# Nanobody design against a MarR family transcriptional regulator

Target, a MarR family transcriptional regulator from the TACK group: MNTLPPRHPLEQALKTYQHIRVVKTLAEHGKPATKYALAKFTGLSLQRLDKILRELITQRWVNRHSTTPPKYSLNKDNQMLGKFLTFLSEANYLTMGEWVEDRGVG

Starting nanobody, numbered sequentially along the chain: QVQLQESGGGLVQAGGSLRLSCAASGTDFEFVSMGWYRQAPGKERELVAGITNLGRTDYADSVKSRFTISRDNAKNTVYLQMNSLKPEDTAVYYCAAKTVFDLGKPYWGQGTQVTVSS

Computed backbone of the complex, before any changes:
């Protein structure tokens, strides 16, 4: 059905499982991450990450910081993203589990 | 920036009760999960109780059935009701918070002393 309504912003942000993986990784990392760190954690190529990050930035799910090299973080002001992350936590998709000091060094 | 303010600590006789409060500011409380930790002299800091942003709770075995964690979203506050207190509950109690956006970076309160005398 190629004549369906235009793609919803949520469909753009969740376009592939790799989009979800990048979002999960940023939430679990807990601080702004370089593209190189994200590639290591996700197993994605830098080229694929560039595309995904651009799409997430366009949907205002991800912020790009003007550091050298650039760093990326989740947009904490995005309510839909917050609700999505809450759902992911309820689905046991995020590694946050118990209230344990799991990343005290950061 | 999340800021946490604890209150309610003090001196109490064994078998008594105290209620700790932790007020959070600087973030949308809807996405905040909170917990209480304690640290006794010479011991490592340990988790006592946690509550997720949706209200699901978890407790350390040592305090289960005696302590109750709760939240009041209208006041951006989490409470720890501590009943049947024992001398071994003596510690500095710390409030901690995480958001769903930043699961690896807890924010900490300043701590409040709880002393349980025999």
């Amino acid at each position: 059905m190629n004549t369906l309504p235009p793609r919803h912003p949520l469909e753009q942000a969740l376009k592939t499982y790799q989009h979800i993986r990048v979002v999960k990784t940023l939430a679990e990392h807990g601080k702004p991450a370089t593209k190189y760190a994200l590639a290591k954690f996700t197993g994605l190529s830098l080229q694929r990450l560039d595309k995904i990050l651009r799409e997430l930035i366009t949907q205002r799910w991800v912020n790009r910081h003007s550091t050298t090299p650039p760093k990326y973080s989740l947009n904490k002001d995005n309510q839909m993203l917050g609700k999505f992350l809450t759902f992911l936590s309820e689905a046991n998709y995020l590694t946050m589990g118990e209230w344990v000091e799991d990343r005290g060094v950061g | 920036q999340v800021q946490l303010q604890e209150s309610g600590g003090g001196l109490v006789q064994a078998g008594g009760s105290l209620r700790l409060s932790c007020a959070a500011s600087g973030t949308d409380f809807e996405f905040v999960s909170m917990g209480w930790y304690r640290q006794a002299p010479g011991k490592e800091r340990e988790l006592v109780a946690g509550i997720t942003n949706l209200g699901r709770t978890d407790y350390a075995d040592s305090v289960k059935s005696r302590f109750t964690i709760s939240r009041d979203n209208a006041k951006n506050t989490v409470y720890l009701q501590m009943n049947s207190l024992k001398p071994e509950d003596t510690a500095v109690y710390y409030c901690a918070a995480k958001t769903v956006f930043d699961l690896g970076k807890p924010y900490w309160g300043q701590g409040t002393q709880v002393t349980v005398s025999s």

All structures and outcomes here are computed predictions, and none has been checked by experiment.

## Design 1: methionine 34 to tryptophan

Changing methionine 34 to tryptophan in the binder's CDR1 is predicted to weaken binding. Both side chains only graze target Trp99, so the extra bulk adds no useful contact. Binder Val100 also loses its packing against target Gly82, perhaps because the large ring shifts nearby loops. The starting sequence remains the running best.

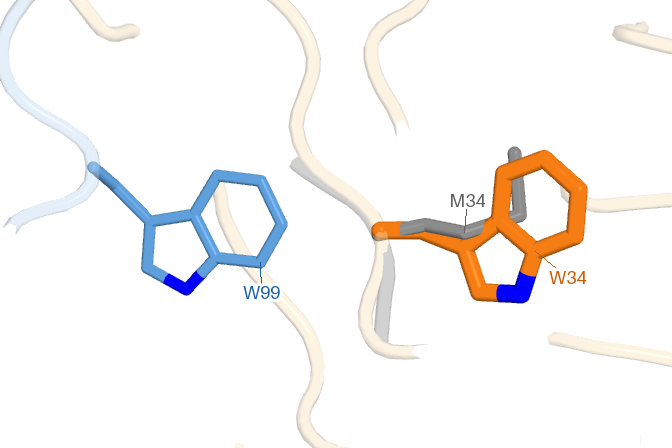
Methionine 34 to tryptophan near target Trp99, with the old side chain in gray, the new one in orange and the target in blue. The close-ups each come from a single predicted structure, whose polar contacts are dashed; the description keeps to bonds found in a majority of the models.

## Design 2: glycine 50 to tyrosine

Judged against the running best, the glycine 50 to tyrosine variant's predicted hold is neither firmer nor looser. In CDR2, glycine has no consistent target contact, while tyrosine rests against target Trp99. Binder Lys98 also gains hydrogen bonds to the backbone of target Met96 and Glu98. These additions bring no clear benefit, and the mutation is not kept.

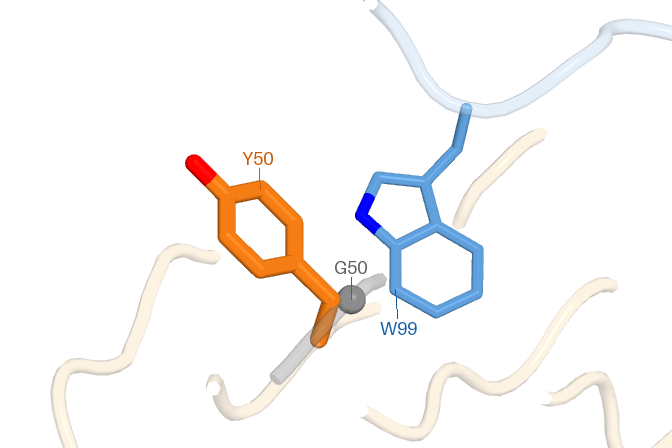
Glycine 50 to tyrosine, with target Trp99.

## Design 3: asparagine 53 to lysine, phenylalanine 101 to histidine

This double mutant is predicted to bind much less avidly than the running best, and it cannot be placed reliably on the target. In the running best, CDR2's Asn53 hydrogen-bonds to target Thr86, and CDR3's Phe101 sits among target Asn75, Lys76, Leu81, Gly82 and Leu85. Lysine may be too long for the first role and histidine too polar for the second, but their effects cannot be separated.

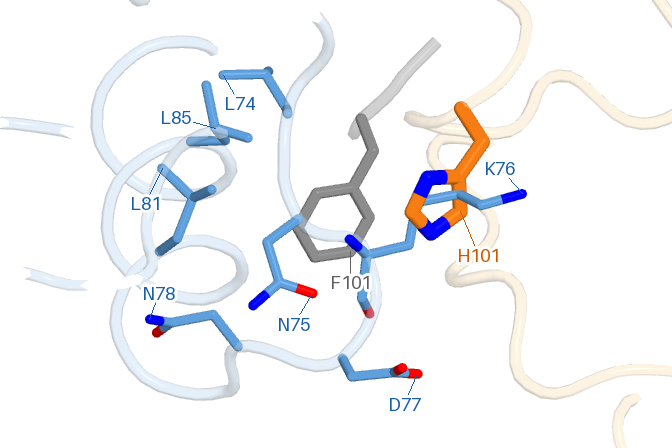
Phenylalanine 101 to histidine, overlaid on the earlier pose near target Lys76, Leu81 and Leu85.

## Design 4: aspartate 102 to glutamate, lysine 105 to asparagine

Following these CDR3 mutations, the binder is expected to bind more tightly. Glu102 keeps aspartate's contact with target Gly30 and, being one carbon longer, reaches target Lys76 for a salt bridge. Lys105 only brushes Gly30, whereas Asn105 lies against it and target Lys31, probably easing repulsion near these lysines.

Binder Gly104 gains a backbone hydrogen bond with target Glu28, although binder Tyr37 loses its bond to the target Trp99 backbone and binder Val100 leaves target Gly82. The pair shares the credit and becomes the running best.

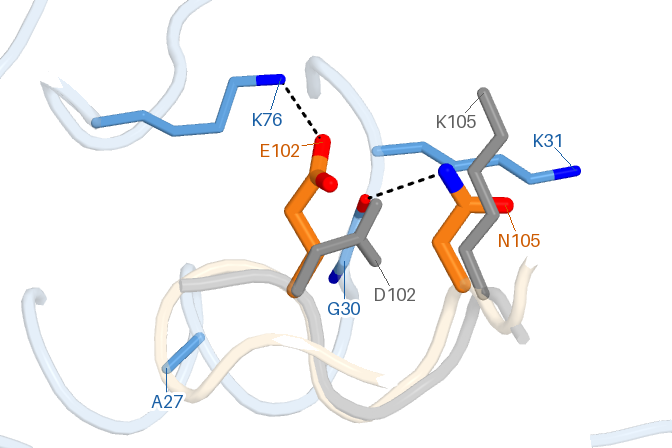
Aspartate 102 to glutamate and lysine 105 to asparagine, with target Gly30, Lys31 and Lys76.

## Design 5: phenylalanine 101 to valine, leucine 103 to valine

With both valines in CDR3, predicted binding worsens sharply, and no dependable complex emerges. In the running best, Phe101 fills the site by target Leu81 and Leu85. Leu103 packs against target Leu94 and Met96 and shares a backbone hydrogen bond with target Ala27. Valine is hydrophobic too, but may be too short at either position or both.

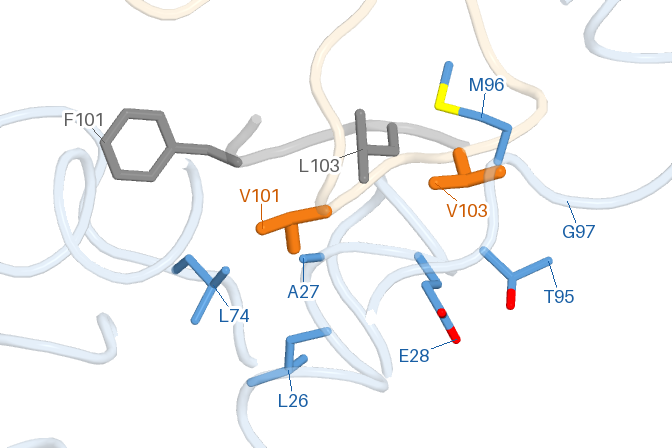
Phenylalanine 101 and leucine 103 to valine, overlaid on the earlier pose near target Ala27, Leu74 and Met96.

## Design 6: phenylalanine 31 to asparagine, glutamate 102 to glycine

Together these mutations greatly weaken predicted binding and leave the binder's placement uncertain. Asparagine removes the CDR1 ring that covers target Gln79, Gly82 and Lys83, while glycine removes the carboxylate paired with target Lys76. Either loss could contribute.

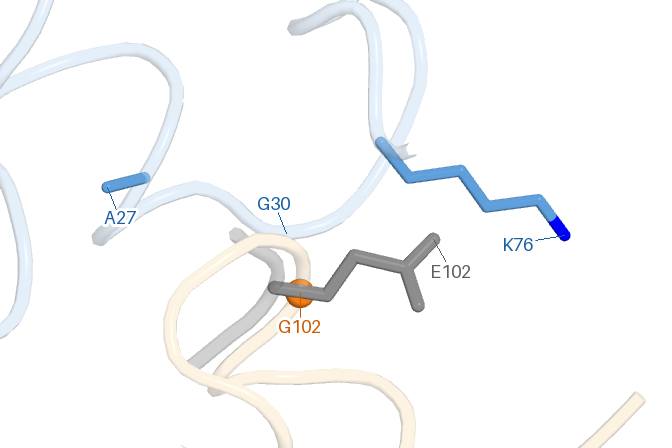
Glutamate 102 to glycine, with target Ala27, Gly30 and Lys76.

## Design 7: phenylalanine 101 to arginine

Against the running best, the phenylalanine 101 to arginine variant's modelled hold is far looser, with no trustworthy pose. This single mutation shows how sensitive the position is. A flexible, positively charged side chain probably cannot replace a flat ring between the target's leucines and its Lys76.

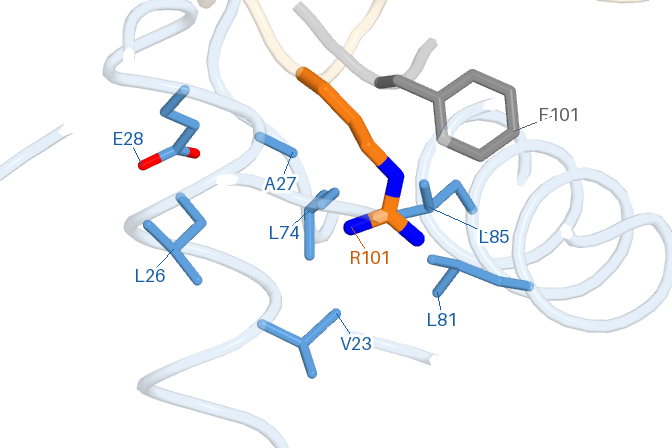
Phenylalanine 101 to arginine, overlaid on the earlier pose near target Leu74, Leu81 and Leu85.

## Design 8: leucine 54 to valine

The leucine 54 to valine variant is predicted to bind more avidly than the running best. In CDR2, leucine touches target Thr86 and Glu90, while valine touches only Glu90. The contacts do not explain the gain, though a smaller side chain may sit more easily against this polar stretch of helix. Val54 joins the running best.

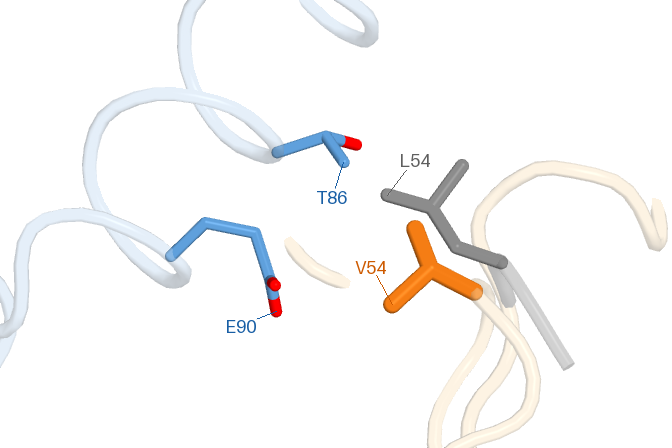
Leucine 54 to valine, with target Thr86 and Glu90.

## Design 9: serine 33 to asparagine, glycine 50 to leucine, phenylalanine 101 to tyrosine, asparagine 105 to glutamine

Following these four mutations, the binder is predicted to bind more tightly. Tyr101 keeps the phenylalanine contacts, adds target Leu74 and hydrogen-bonds to the backbone of target Asn78 and Gly82. Its hydroxyl plausibly satisfies polar backbone groups while the ring preserves the packing.

In CDR1, Asn33 meets target Met96, where serine has no lasting contact. Leu50 lies against target Trp99, which glycine hardly reaches, while binder Leu47 loses its contact there. Gln105 keeps target Gly30 but gives up Lys31. No mutation can be credited alone, and all four enter the running best.

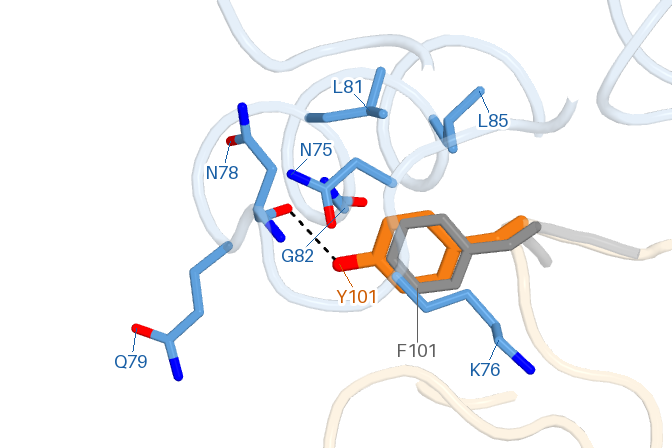
Phenylalanine 101 to tyrosine, with target Asn78, Leu81, Gly82 and Leu85.

## Design 10: phenylalanine 31 to tyrosine, tyrosine 101 to glutamine

Predicted binding with this pair worsens severely, and the binder finds no convincing position. Tyr31 adds a hydroxyl to the ring that lies over target Gly82 and Lys83. Gln101 can still form hydrogen bonds but lacks a ring to set against the target's leucines. That loss is the likelier cause, although it is not isolated.

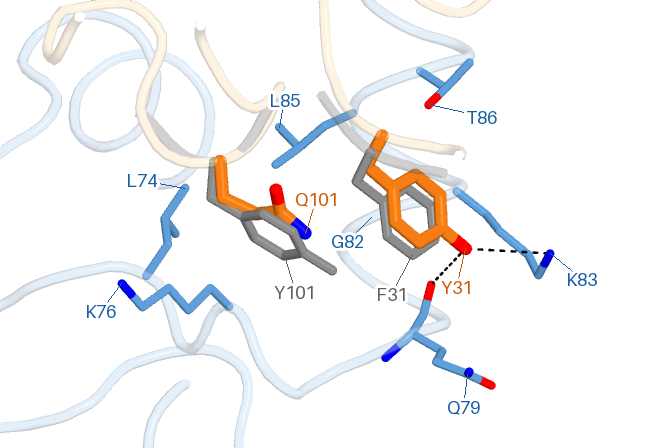
Tyrosine 101 to glutamine and phenylalanine 31 to tyrosine, with target Gln79, Gly82, Lys83 and Leu85.

## Design 11: tyrosine 107 to asparagine

Changing tyrosine 107 to asparagine weakens predicted binding. This CDR3 tyrosine only skims target Lys76, and asparagine makes no stable contact. Binder Tyr37 loses target Val100, while binder Asn33 and Leu103 pick up target Trp99 and Ala27, respectively. These mixed shifts leave the decline unexplained.

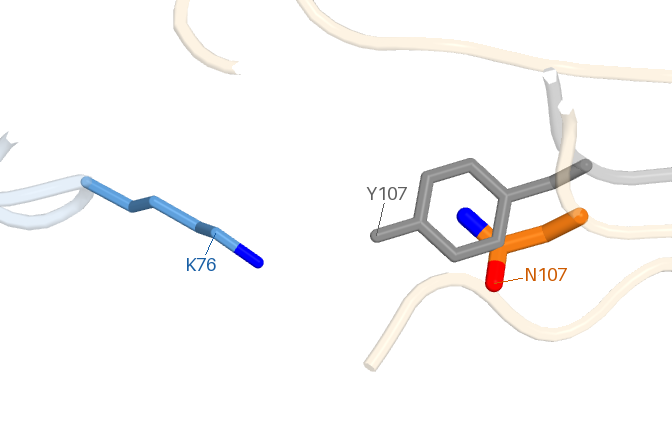
Tyrosine 107 to asparagine, with target Lys76.

## Design 12: glycine 35 to proline, leucine 50 to phenylalanine, arginine 56 to tyrosine, tyrosine 101 to glutamine

Compared with the running best, this variant's computed hold is much looser, and its pose is unresolved. Pro35 may distort the binder near target Trp99, and Phe50 enlarges a side chain already touching that residue. Tyr56 removes CDR2's salt bridge to target Glu90, and Gln101 again removes the ring. The blame cannot be divided.

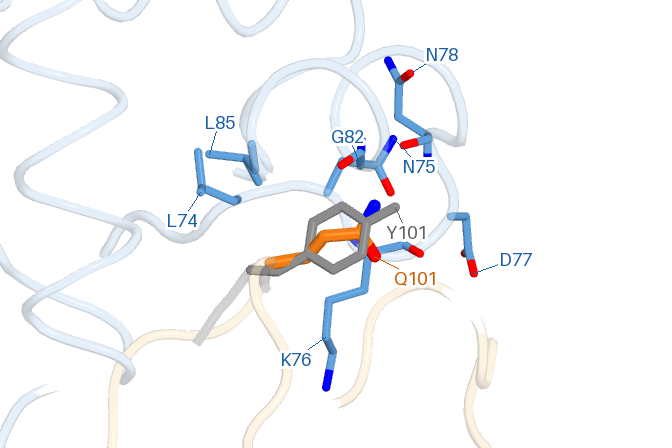
Tyrosine 101 to glutamine, overlaid on the earlier pose near target Asn78, Gly82 and Leu85.

## Design 13: tyrosine 107 to aspartate

The tyrosine 107 to aspartate variant is predicted to bind less avidly than the running best. Despite its charge, aspartate does not engage target Lys76. Binder Gly104, Gln105 and Trp108 lose their contacts with target Glu28, Gly30 and Trp99, respectively, though a few contacts form elsewhere. Since asparagine also does worse, the tyrosine may help by supporting the shape of CDR3.

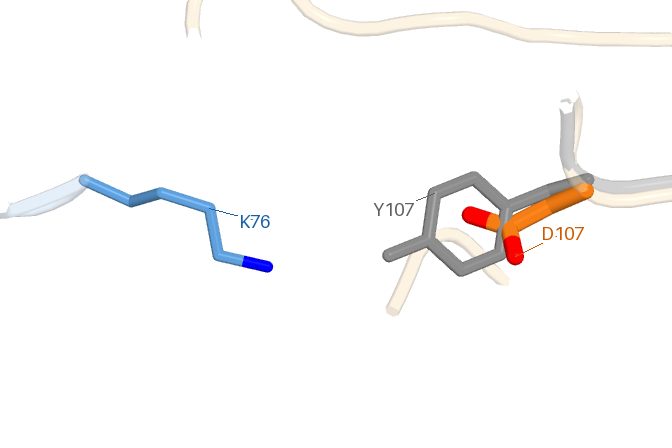
Tyrosine 107 to aspartate, with target Lys76.

## Design 14: phenylalanine 31 to valine, leucine 103 to isoleucine

Following these mutations, the binder is expected to bind far less tightly. Val31 loses all of phenylalanine's contacts with the target helix, and nearby binder Asp28 loses its hydrogen bond to target Gln79. Ile103 keeps leucine's contacts and adds packing on target Ala27 and Glu28, as binder Gly104 switches its backbone bond from Glu28 to Ala27. The contacts point toward position 31, without proving it responsible.

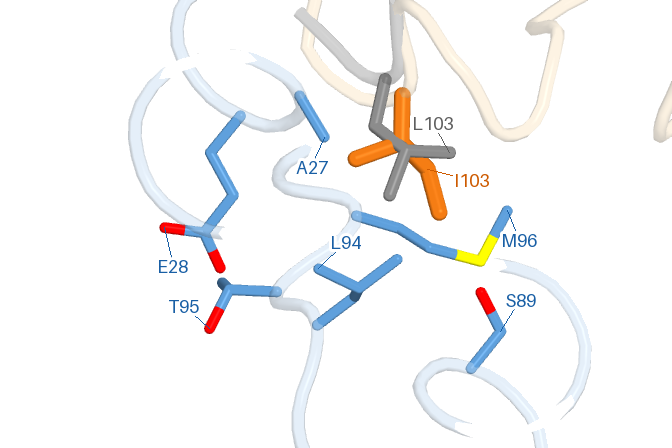
Leucine 103 to isoleucine, with target Ala27, Glu28, Leu94 and Met96.

## Design 15: phenylalanine 31 to tryptophan, leucine 103 to threonine

Modelled binding with this pair worsens greatly. Trp31 still covers target Gln79, Gly82 and Lys83, though binder Asp28 again loses its bond to Gln79. Thr103 touches target Glu28 and hydrogen-bonds to its backbone, giving up target Ala27, Leu94 and Met96. A small polar residue probably suits that hydrophobic patch poorly, but the bulkier ring may also contribute.

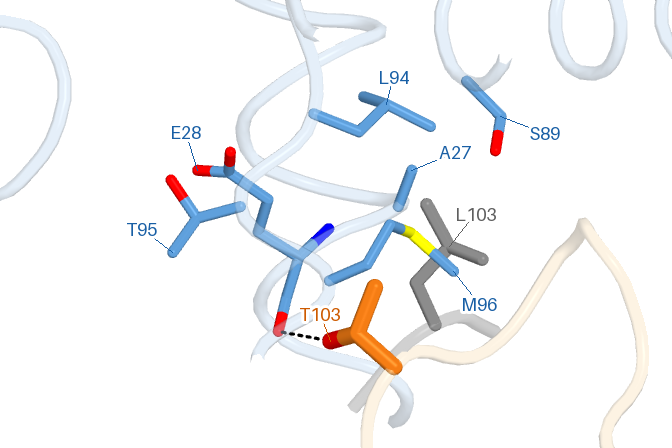
Leucine 103 to threonine, with target Ala27, Glu28, Leu94 and Met96.

## Design 16: arginine 56 to glutamate, valine 100 to proline

These mutations are predicted to weaken binding drastically, leaving no reliable pose. Glu56 puts a negative charge where arginine pairs with target Glu90. Pro100 constrains the CDR3 backbone where valine packs against target Gly82 and Leu85. Repulsion, loop distortion or both could be responsible.

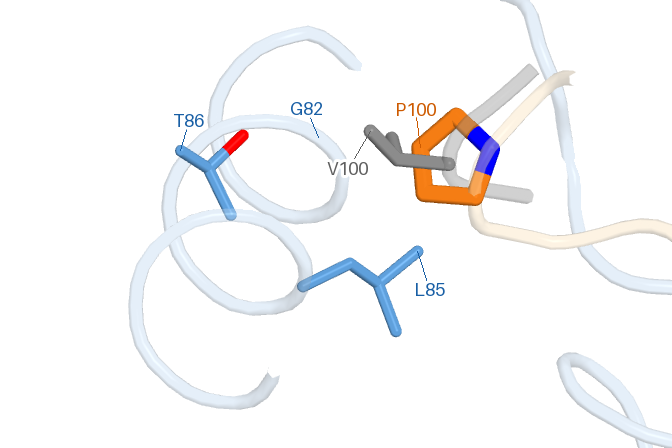
Valine 100 to proline, overlaid on the earlier pose near target Gly82, Leu85 and Thr86.

## Design 17: asparagine 53 to valine, proline 106 to lysine

Judged against the running best, this variant's predicted hold is looser. Val53 touches target Thr86 but cannot reproduce asparagine's hydrogen bond. In CDR3, Lys106 keeps proline's contact with target Trp99 and adds a bond to its backbone, while binder Trp108 loses Trp99 and binder Val100 loses target Gly82. The missing Thr86 bond or a more flexible loop may outweigh the gains.

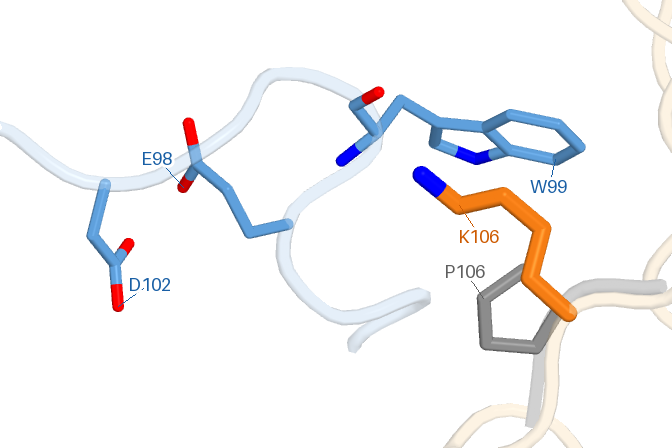
Proline 106 to lysine, with target Glu98, Trp99 and Asp102.

## The resulting binder and what the predictions favor

Design 9 is the overall best, with a confidently modelled interface and much stronger predicted binding than the start. It carries Asn33, Leu50, Val54, Tyr101, Glu102 and Gln105.

Final sequence: QVQLQESGGGLVQAGGSLRLSCAASGTDFEFVNMGWYRQAPGKERELVALITNVGRTDYADSVKSRFTISRDNAKNTVYLQMNSLKPEDTAVYYCAAKTVYELGQPYWGQGTQVTVSS

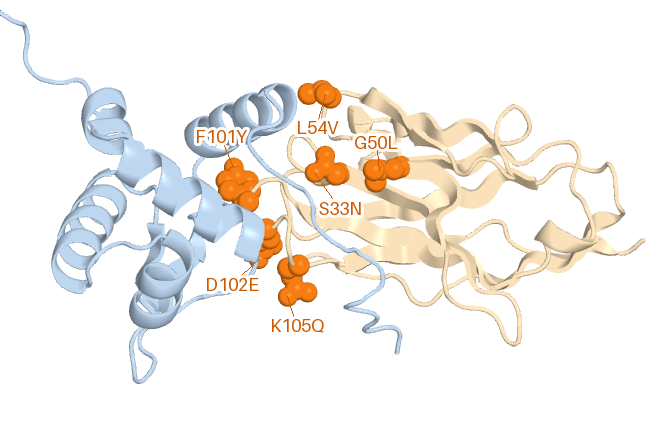
The whole final complex, with the target in pale blue, the binder in pale orange and side chains that differ from the start as orange spheres.

The predictions favor a large aromatic ring at binder position 101, beside target Leu81, Gly82 and Leu85, with tyrosine also bonding to the backbone. They favor keeping Phe31 over target Gln79, Gly82 and Lys83, and Leu103 against target Leu94 and Met96, although positions 31 and 103 are only tested in combinations. Binder Tyr37, Leu50, Lys98, Pro106 and Trp108 gather around target Trp99.

Around this packing, the favored design matches charges: binder Glu30 with target Lys83, Arg56 with target Glu90, and Glu102 with target Lys76. Binder Asp28 and Asn53 hydrogen-bond to target Gln79 and Thr86, and binder residues 103 and 104 pair their backbone with target Ala27 and Glu28. Valine is preferred to leucine at binder position 54.

The predictions disfavor arginine at binder position 101, tryptophan at 34, and asparagine or aspartate at 107. Combinations that shrink the side chains at 31, 101 or 103, remove the salt bridges at 56 or 102, or introduce proline at 35 or 100 are also best avoided.